Client: The target is a probable molybdenum cofactor guanylyltransferase from Flavobacteriaceae: MIHKKDITGIILAGGKSSRMGTDKGFLLWKGRPFIQHSIIALKPVVSKLIVVSDHTHYDILSYKRVQDIYPDAGPLSGLYSGLKASETEFNLVLSCDVPLINSSVLEKLLTNYNNDIAAVVCSADDKIMPLVALYHKNCYHVCKSLLDKGERRMMRLLDHLPSINYVLLDENETESVKNINSPTDLKNIENAN
The starting design is a 63-residue minibinder: NAFNETDEEEDEKFTYLIVVHDFEEMKAEGMSADDIKKKILKMYSEYDKEKLKKHVKKLIAQN

This is the structural model for those sequences.
């Protein structure tokens, strides 16, 4: 069993979202910014939080902020930077573009961890969600190796990890891990909810 | 640790965070301070107007 004291939440809040017209972390769902939804879901199950972003605005929050170490290298760099900075072996990782996330899904990832597994990764609607996942801190070594070779894609990280447990969400849970990447996506969840 | 804050205290920090982000984007687009203040108050009309005015005043003073 992983104890809460050994778990860091890592929120990937960096990124250039020209399609949305603003940083994704600042988009609102039900009156709260996306990043606040990430924090609300993580706080009950982690003992520390790291926000990965180049935006100094996040410094007003009481949580540690780290910058991307590899500029313009996408979420793989964000994951690397967060894992490197983490002081715990276990890390729950979220991108801020899943504003419907809840603690129950995050607890499922924790309960599906077994010794010697590099990661526990959420799967929903035939889609692998590498940024709704639990990573051992040592995954940062694989991130670094790939980034040094010019790789930027998250799925390549998963191809190179020694062991992964995939957690398939129930049909009633898949809404909670929808990525919201466009004004159309946001409108769709507003109409369905 | 940082998890001891009340929901109200954390909501206040997030309100300021939103205002800072939008203020800086509007300023970079060339908007005047008066126009930025007016737009922020309209966009976040569900929020406490006095708190929003205070946040915008603070940002103008810092720039």
């Amino acid at each position: 069993m992983i104890h809460k004291k050994d778990i860091t939440g890592i929120i990937l809040a960096g990124g250039k979202s020209s399609r949305m017209g603003t940083d994704k972390g600042f988009l609102l769902w039900k009156g709260r910014p996306f990043i606040q939804h990430s924090i609300i879901a993580l706080k009950p199950v982690v003992s520390k939080l790291i926000v990965v972003s180049d935006h100094t605005h996040y410094d007003i929050l009481s949580y540690k902020r780290v910058q991307d170490i590899y500029p313009d290298a996408g979420p793989l760099s964000g994951l690397y930077s967060g894992l490197k900075a983490s002081e715990t072996e276990f890390n729950l990782v979220l991108s801020c573009d899943v504003p419907l996330i809840n603690s129950s899904v995050l607890e499922k990832l924790l309960t599906n961890y077994n010794n010697d597994i590099a990661a526990v990764v959420c799967s929903a609607d035939d889609k692998i969600m590498p940024l709704v996942a639990l990573y051992h801190k040592n995954c940062y070594h694989v991130c670094k190796s790939l980034l040094d070779k010019g790789e930027r894609r998250m799925m390549r990280l998963l191809d190179h990890l020694p062991s992964i447990n995939y957690v398939l969400l129930d049909e009633n849970e898949t809404e909670s891990v929808k990525n919201i990447n466009s004004p159309t996506d946001l409108k769709n969840i507003e109409n369905a909810n | 640790n940082a998890f001891n804050e009340t929901d109200e205290e954390e909501d206040e920090k997030f309100t300021y965070l939103i205002v800072v982000h939008d203020f800086e984007e509007m300023k970079a687009e060339g908007m005047s301070a008066d126009d930025i203040k007016k737009k922020i108050l309209k966009m976040y009309s569900e929020y406490d107007k006095e708190k929003l005015k205070k946040h915008v005043k603070k940002l103008i003073a810092q720039n």
How does it sit?

Consultant: Its first helix lies across a largely hydrophobic target patch including Phe26, Pro33, Ile39, Ile60 and Leu61, with polar contacts around the edges. Its N-terminal loop and a later loop flank that helix. Every structure and effect on binding here is computed, with no assay behind it.

Client: Binder Lys13 hydrogen-bonds to target Ser62, and Phe14 packs against target Pro33, Ile35, Gln36, Ile39 and Leu61. If p.Lys13Trp and p.Phe14Asn were the only differences from the start, would binding remain the same?

Consultant: No, it is predicted to decrease. The pose shifts. Trp13 lies along target residues 60 to 63, while Asn14 only grazes Arg32, Pro33 and Gln36. Lost hydrophobic packing at 14 is a plausible cause, though the edits are not separated.

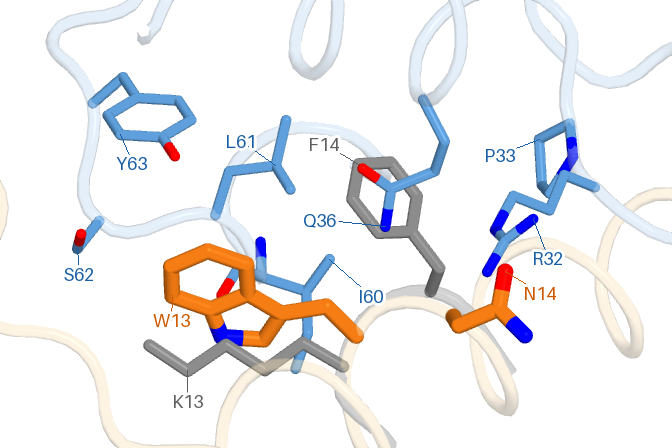
Edits p.Phe14Asn and p.Lys13Trp near target Pro33, Gln36, Ile60 and Ser62, with old side chains gray, new ones orange and target residues blue. Dashes in these pictures mark polar contacts in a single prediction; some don't hold up in repeat predictions, and the text doesn't count them.

Client: Binder Tyr47, in the later loop, hydrogen-bonds to the backbone of target Gly31. Keep or toss p.Tyr47His?

Consultant: Either; predicted binding is about the same. His47 makes no lasting contact, suggesting that bond is dispensable. Tyr47 stays.

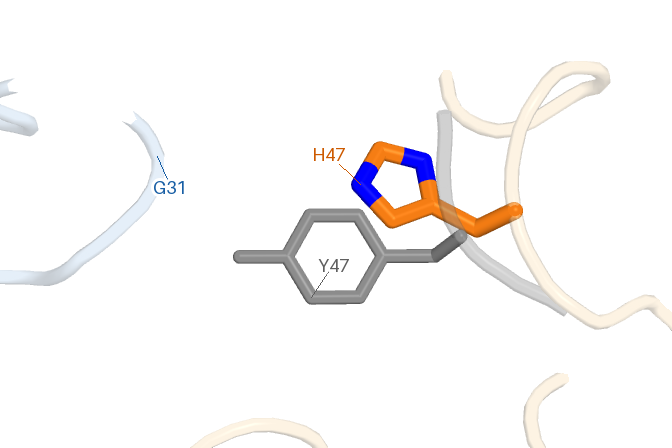
Edit p.Tyr47His beside target Gly31.

Client: Binder Glu10 forms a salt bridge with target Lys43 and a hydrogen bond with Tyr63; binder Glu25 hydrogen-bonds to target Thr22. Do p.Glu10Tyr and p.Glu25Met cost us anything?

Consultant: Yes, predicted binding drops. No reliable pose emerges, so contacts cannot explain it. Polar partners change at both ends of the helix, and either edit could be responsible.

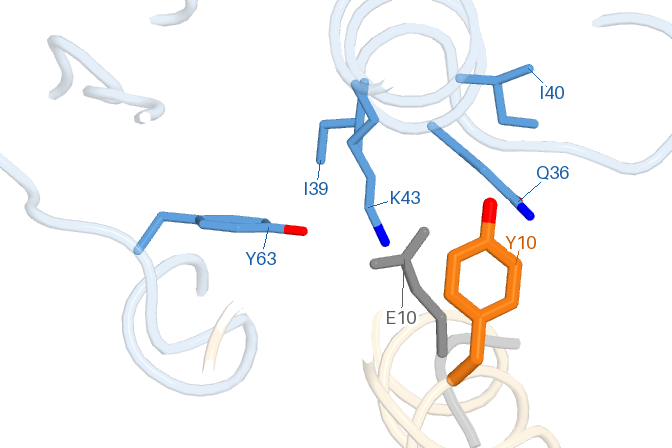
Edit p.Glu10Tyr near target Gln36, Ile39, Lys43 and Tyr63.

Client: Binder Phe3 rests against target Lys43, residues 46 to 49 and Tyr63, while Phe14 covers the Pro33 to Ile39 area. Choose a label for p.Phe3Glu with p.Phe14Leu: beneficial, detrimental or neutral.

Consultant: Detrimental, by prediction, and the binder's placement becomes uncertain. A charge replacing Phe3 may spoil its packing, or branched leucine may fit poorly at 14.

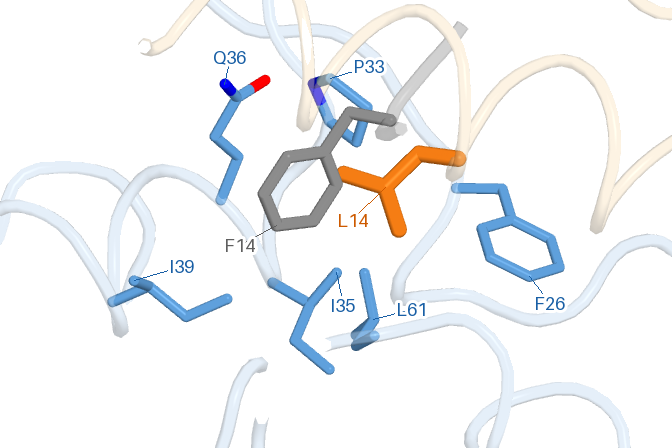
Edit p.Phe14Leu near target Pro33, Ile35, Gln36, Ile39 and Leu61.

Client: Binder Leu17 nestles among target Phe26, His57, Tyr58, Ile60 and Leu61, and Glu24 hydrogen-bonds to and leans on His57. Do p.Leu17Ala and p.Glu24Leu strengthen or weaken the complex?

Consultant: They are predicted to weaken it, leaving no trustworthy pose. Alanine would probably leave a cavity and leucine's side chain cannot hydrogen-bond, but their shares are unknown.

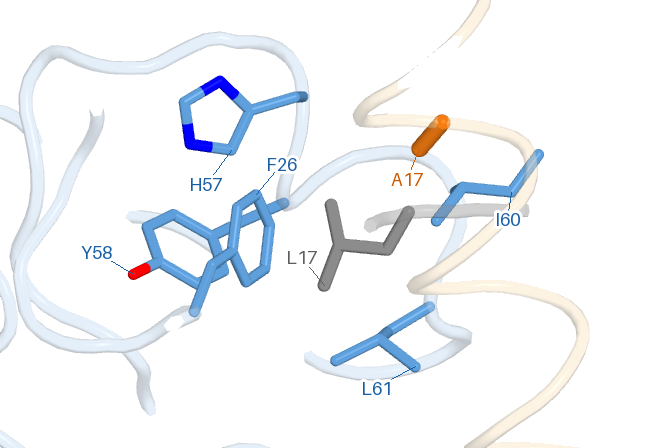
Edit p.Leu17Ala among target Phe26, His57, Tyr58, Ile60 and Leu61.

Client: Take Leu17 in that same pocket and Tyr47, bonded to target Gly31. Will a variant with p.Leu17Tyr and p.Tyr47Ala bind worse?

Consultant: Yes, far worse in the prediction, with no dependable pose. Since histidine at 47 is tolerated, suspicion falls on tyrosine crowding the pocket, though alanine at 47 is untested alone.

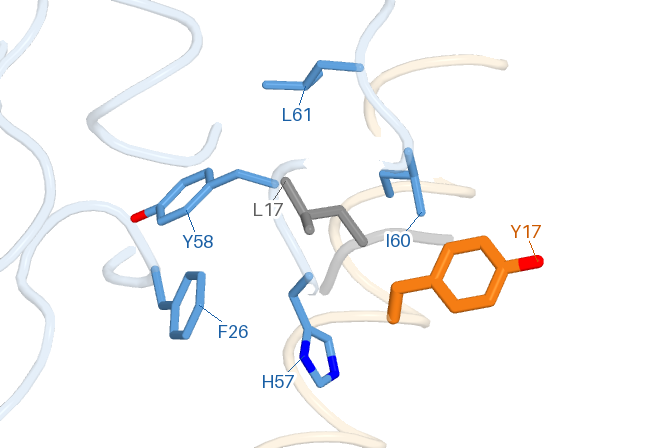
Edit p.Leu17Tyr among target Phe26, His57, Tyr58, Ile60 and Leu61.

Client: Binder Phe14 touches target Pro33, Ile35, Gln36, Ile39 and Leu61. With p.Phe14Met as the only difference, would binding remain the same?

Consultant: No, it is predicted to increase, making this the running best. Met14 keeps Pro33, Gln36 and Leu61, and binder Val20 now reaches target Ile60. A flexible, unbranched hydrophobic chain may let the helix settle better, even with fewer partners at 14.

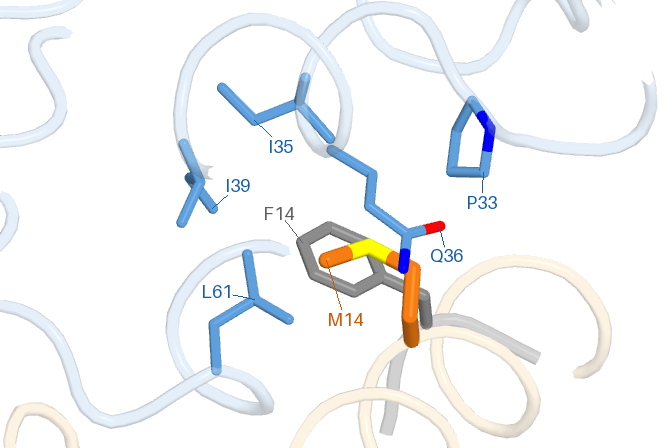
Edit p.Phe14Met near target Pro33, Ile35, Gln36, Ile39 and Leu61.

Client: Binder Leu59, in the third helix, has no persistent target contact. Keep or toss p.Leu59Ser?

Consultant: Either; modelled binding is essentially unaffected. Ser59 also stays clear of the target, which likely explains it. Leu59 remains.

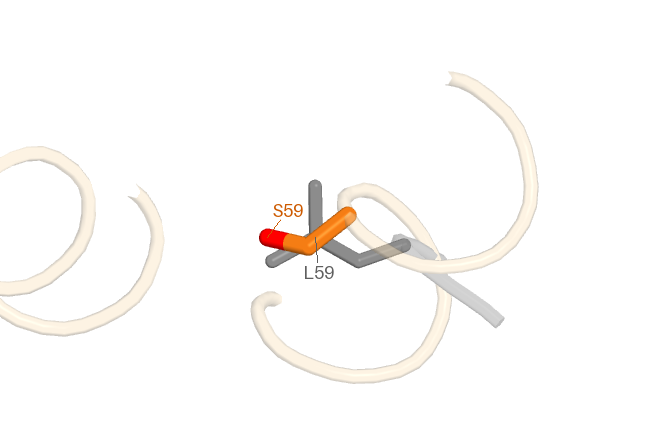
Edit p.Leu59Ser, with no target residue close enough to draw.

Client: Binder Tyr16, on the first helix, lies against target Ile60. Does p.Tyr16Gln cost us anything?

Consultant: No, it gains predicted binding and joins the running best. Gln16 still touches Ile60, so the ring seems unnecessary. The benefit may be indirect: binder His21 gains a hydrogen bond to target His55 and binder Glu46 packs against target Arg32, although some other contacts fade.

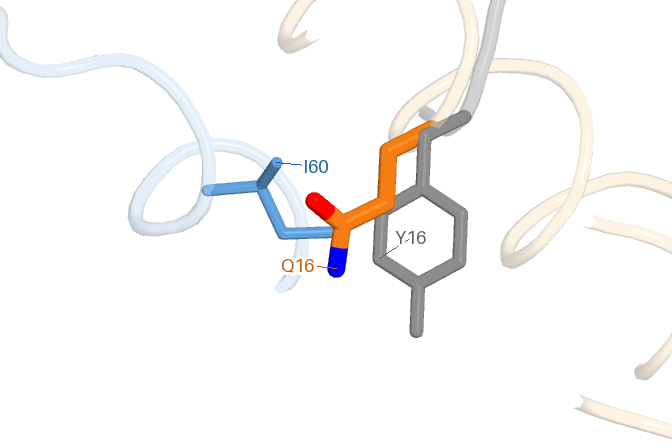
Edit p.Tyr16Gln beside target Ile60.

Client: Binder Ala2, in the N-terminal loop, touches target Ser62 and Tyr63. Is p.Ala2Pro beneficial, detrimental or neutral?

Consultant: Neutral, as computed, so it is not adopted here. Pro2 keeps the same partners. A salt bridge from binder Glu46 to target Arg32 disappears, apparently at little cost.

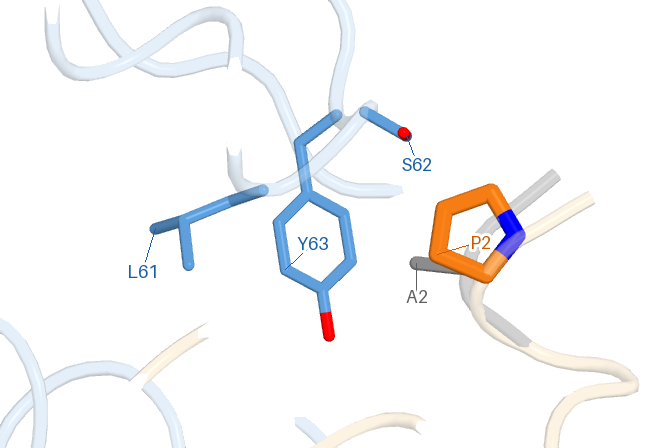
Edit p.Ala2Pro near target Leu61, Ser62 and Tyr63.

Client: Besides Ala2 on target Ser62 and Tyr63, consider binder Glu46, which packs against target Gly31 and Arg32 and makes that salt bridge. Does p.Ala2Pro with p.Glu46Val strengthen or weaken the complex?

Consultant: The pair is predicted to strengthen it, and both edits enter the running best. Pro2 adds a backbone hydrogen bond with target Lys43, while Val46 retains the packing without the charge. Proline alone is neutral, which points to valine or the combination. Compact nonpolar contact may suit this target loop.

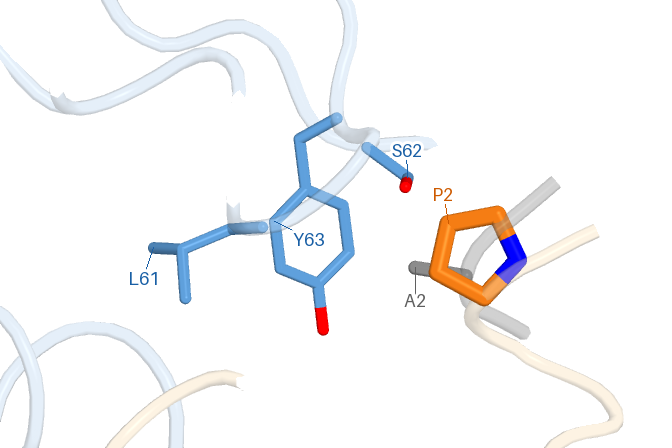
Edit p.Ala2Pro near target Leu61, Ser62 and Tyr63.

Client: Binder His21 sits against target Phe26 and His55. Is the p.His21Tyr variant going to bind worse?

Consultant: Yes, the prediction is worse. Tyr21 keeps Phe26 and hydrogen-bonds to the backbone of target Asp23, but leaves His55. The longer side chain may fit this corner poorly despite its new bond.

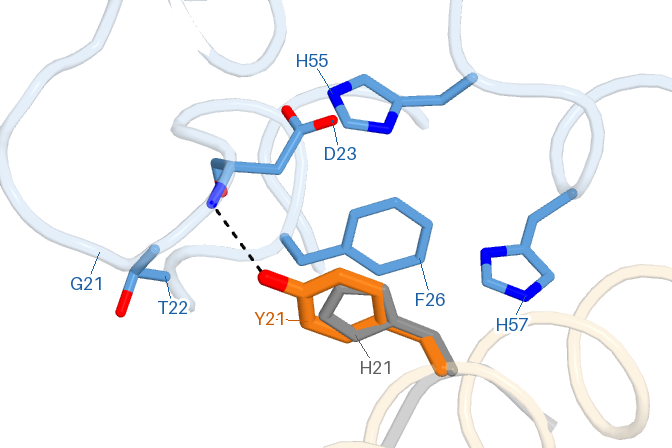
Edit p.His21Tyr near target Asp23, Phe26 and His55.

Client: Binder Glu24 hydrogen-bonds to target His57. With only p.Glu24Lys, would binding remain the same?

Consultant: No, it is expected to decrease. Lys24 finds no stable partner, and binder Val20 and His21 lose their packing on target His57 and His55, respectively. A positive charge may be unwelcome beside these histidines.

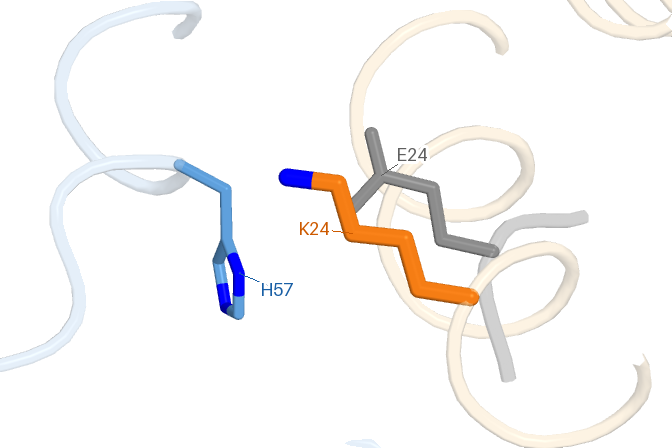
Edit p.Glu24Lys beside target His57.

Client: Binder Glu10 packs and pairs its charge with target Lys43, and Glu24 bonds to His57. Keep or toss p.Glu10Leu with p.Glu24Gln?

Consultant: Either; predicted binding holds about level, and the running best is unchanged. Leu10 rests on target Ile39, binder Glu5 takes over the Lys43 salt bridge, and Gln24 has no regular contact. Both edits may be harmless, or a gain may offset a loss.

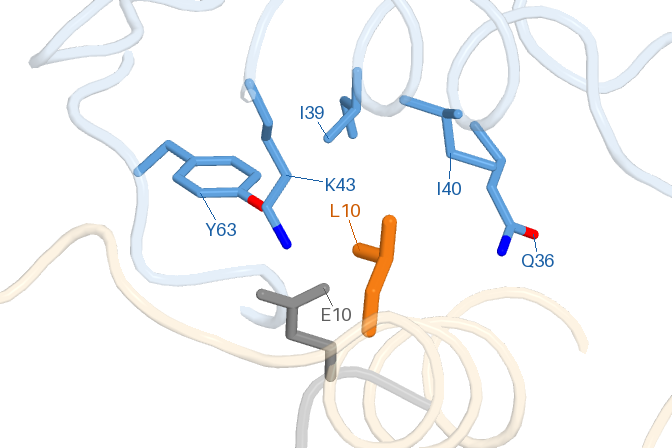
Edit p.Glu10Leu near target Gln36, Ile39, Lys43 and Tyr63.

Client: Binder Ile18 packs against target Pro33. Does p.Ile18Met cost us anything?

Consultant: Yes, a great deal of predicted binding. Met18 reaches target Phe26 as well as Pro33, yet binder Gln16 loses Ile60 and His21 loses His55. Its extra length may nudge the helix out of place.

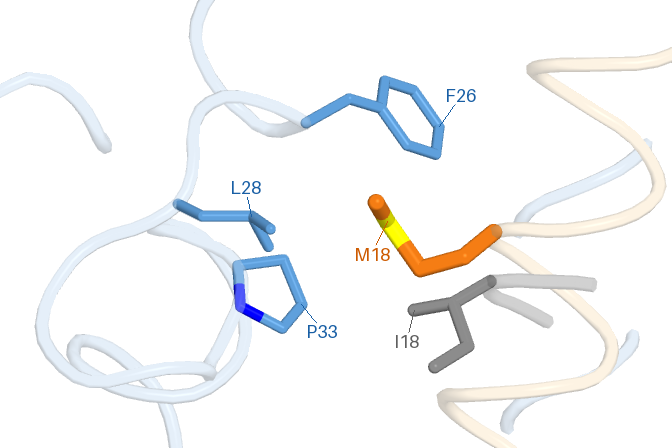
Edit p.Ile18Met near target Phe26, Leu28 and Pro33.

Client: Binder Glu10 still lies against target Lys43 with its salt bridge. Which label fits p.Glu10Phe: beneficial, detrimental or neutral?

Consultant: Beneficial, in the prediction, so it is carried forward. Phe10 packs against target Gln36 and Ile39, binder Met14 regains Pro33, and binder Glu5 engages target Lys43 and Tyr63. The ring probably extends the hydrophobic contact while Glu5 supplies the charge. The earlier tyrosine variant may suffer from its hydroxyl, its accompanying p.Glu25Met or its different background.

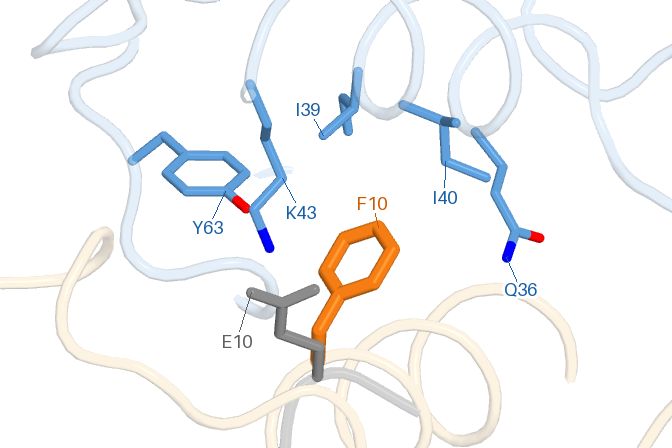
Edit p.Glu10Phe near target Gln36, Ile39, Lys43 and Tyr63.

Client: Which design is best overall?

Consultant: The one carrying p.Ala2Pro, p.Glu10Phe, p.Phe14Met, p.Tyr16Gln and p.Glu46Val. It is predicted to bind far better than the start, with a confidently modelled interface.
Its sequence is: NPFNETDEEFDEKMTQLIVVHDFEEMKAEGMSADDIKKKILKMYSVYDKEKLKKHVKKLIAQN

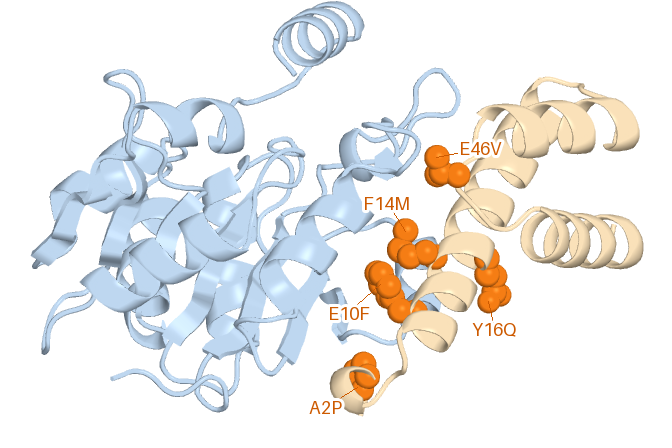
The whole final complex, with the target pale blue, the binder pale orange and side chains that differ from the start as orange spheres.

Client: What does this target want from a binder?

Consultant: The predictions favor a helix with a closely fitted hydrophobic face: Phe10 on target Gln36 and Ile39, flexible Met14 on Pro33 and Leu61, Leu17 between Phe26 and Ile60, and Ile18 on Pro33. Around it, they favor binder Gln16 by target Ile60, His21 by His55, Glu24 by His57 and compact Val46 by Arg32. Binder Phe3, Glu5 and Glu25 also hold edge contacts, though none is tested alone.

They argue against methionine at binder position 18, tyrosine at 21 and lysine at 24. Paired edits also caution against resizing Leu17, placing asparagine or leucine at 14, or charging position 3. Across these models, the fit of a side chain appears to matter more than its reach.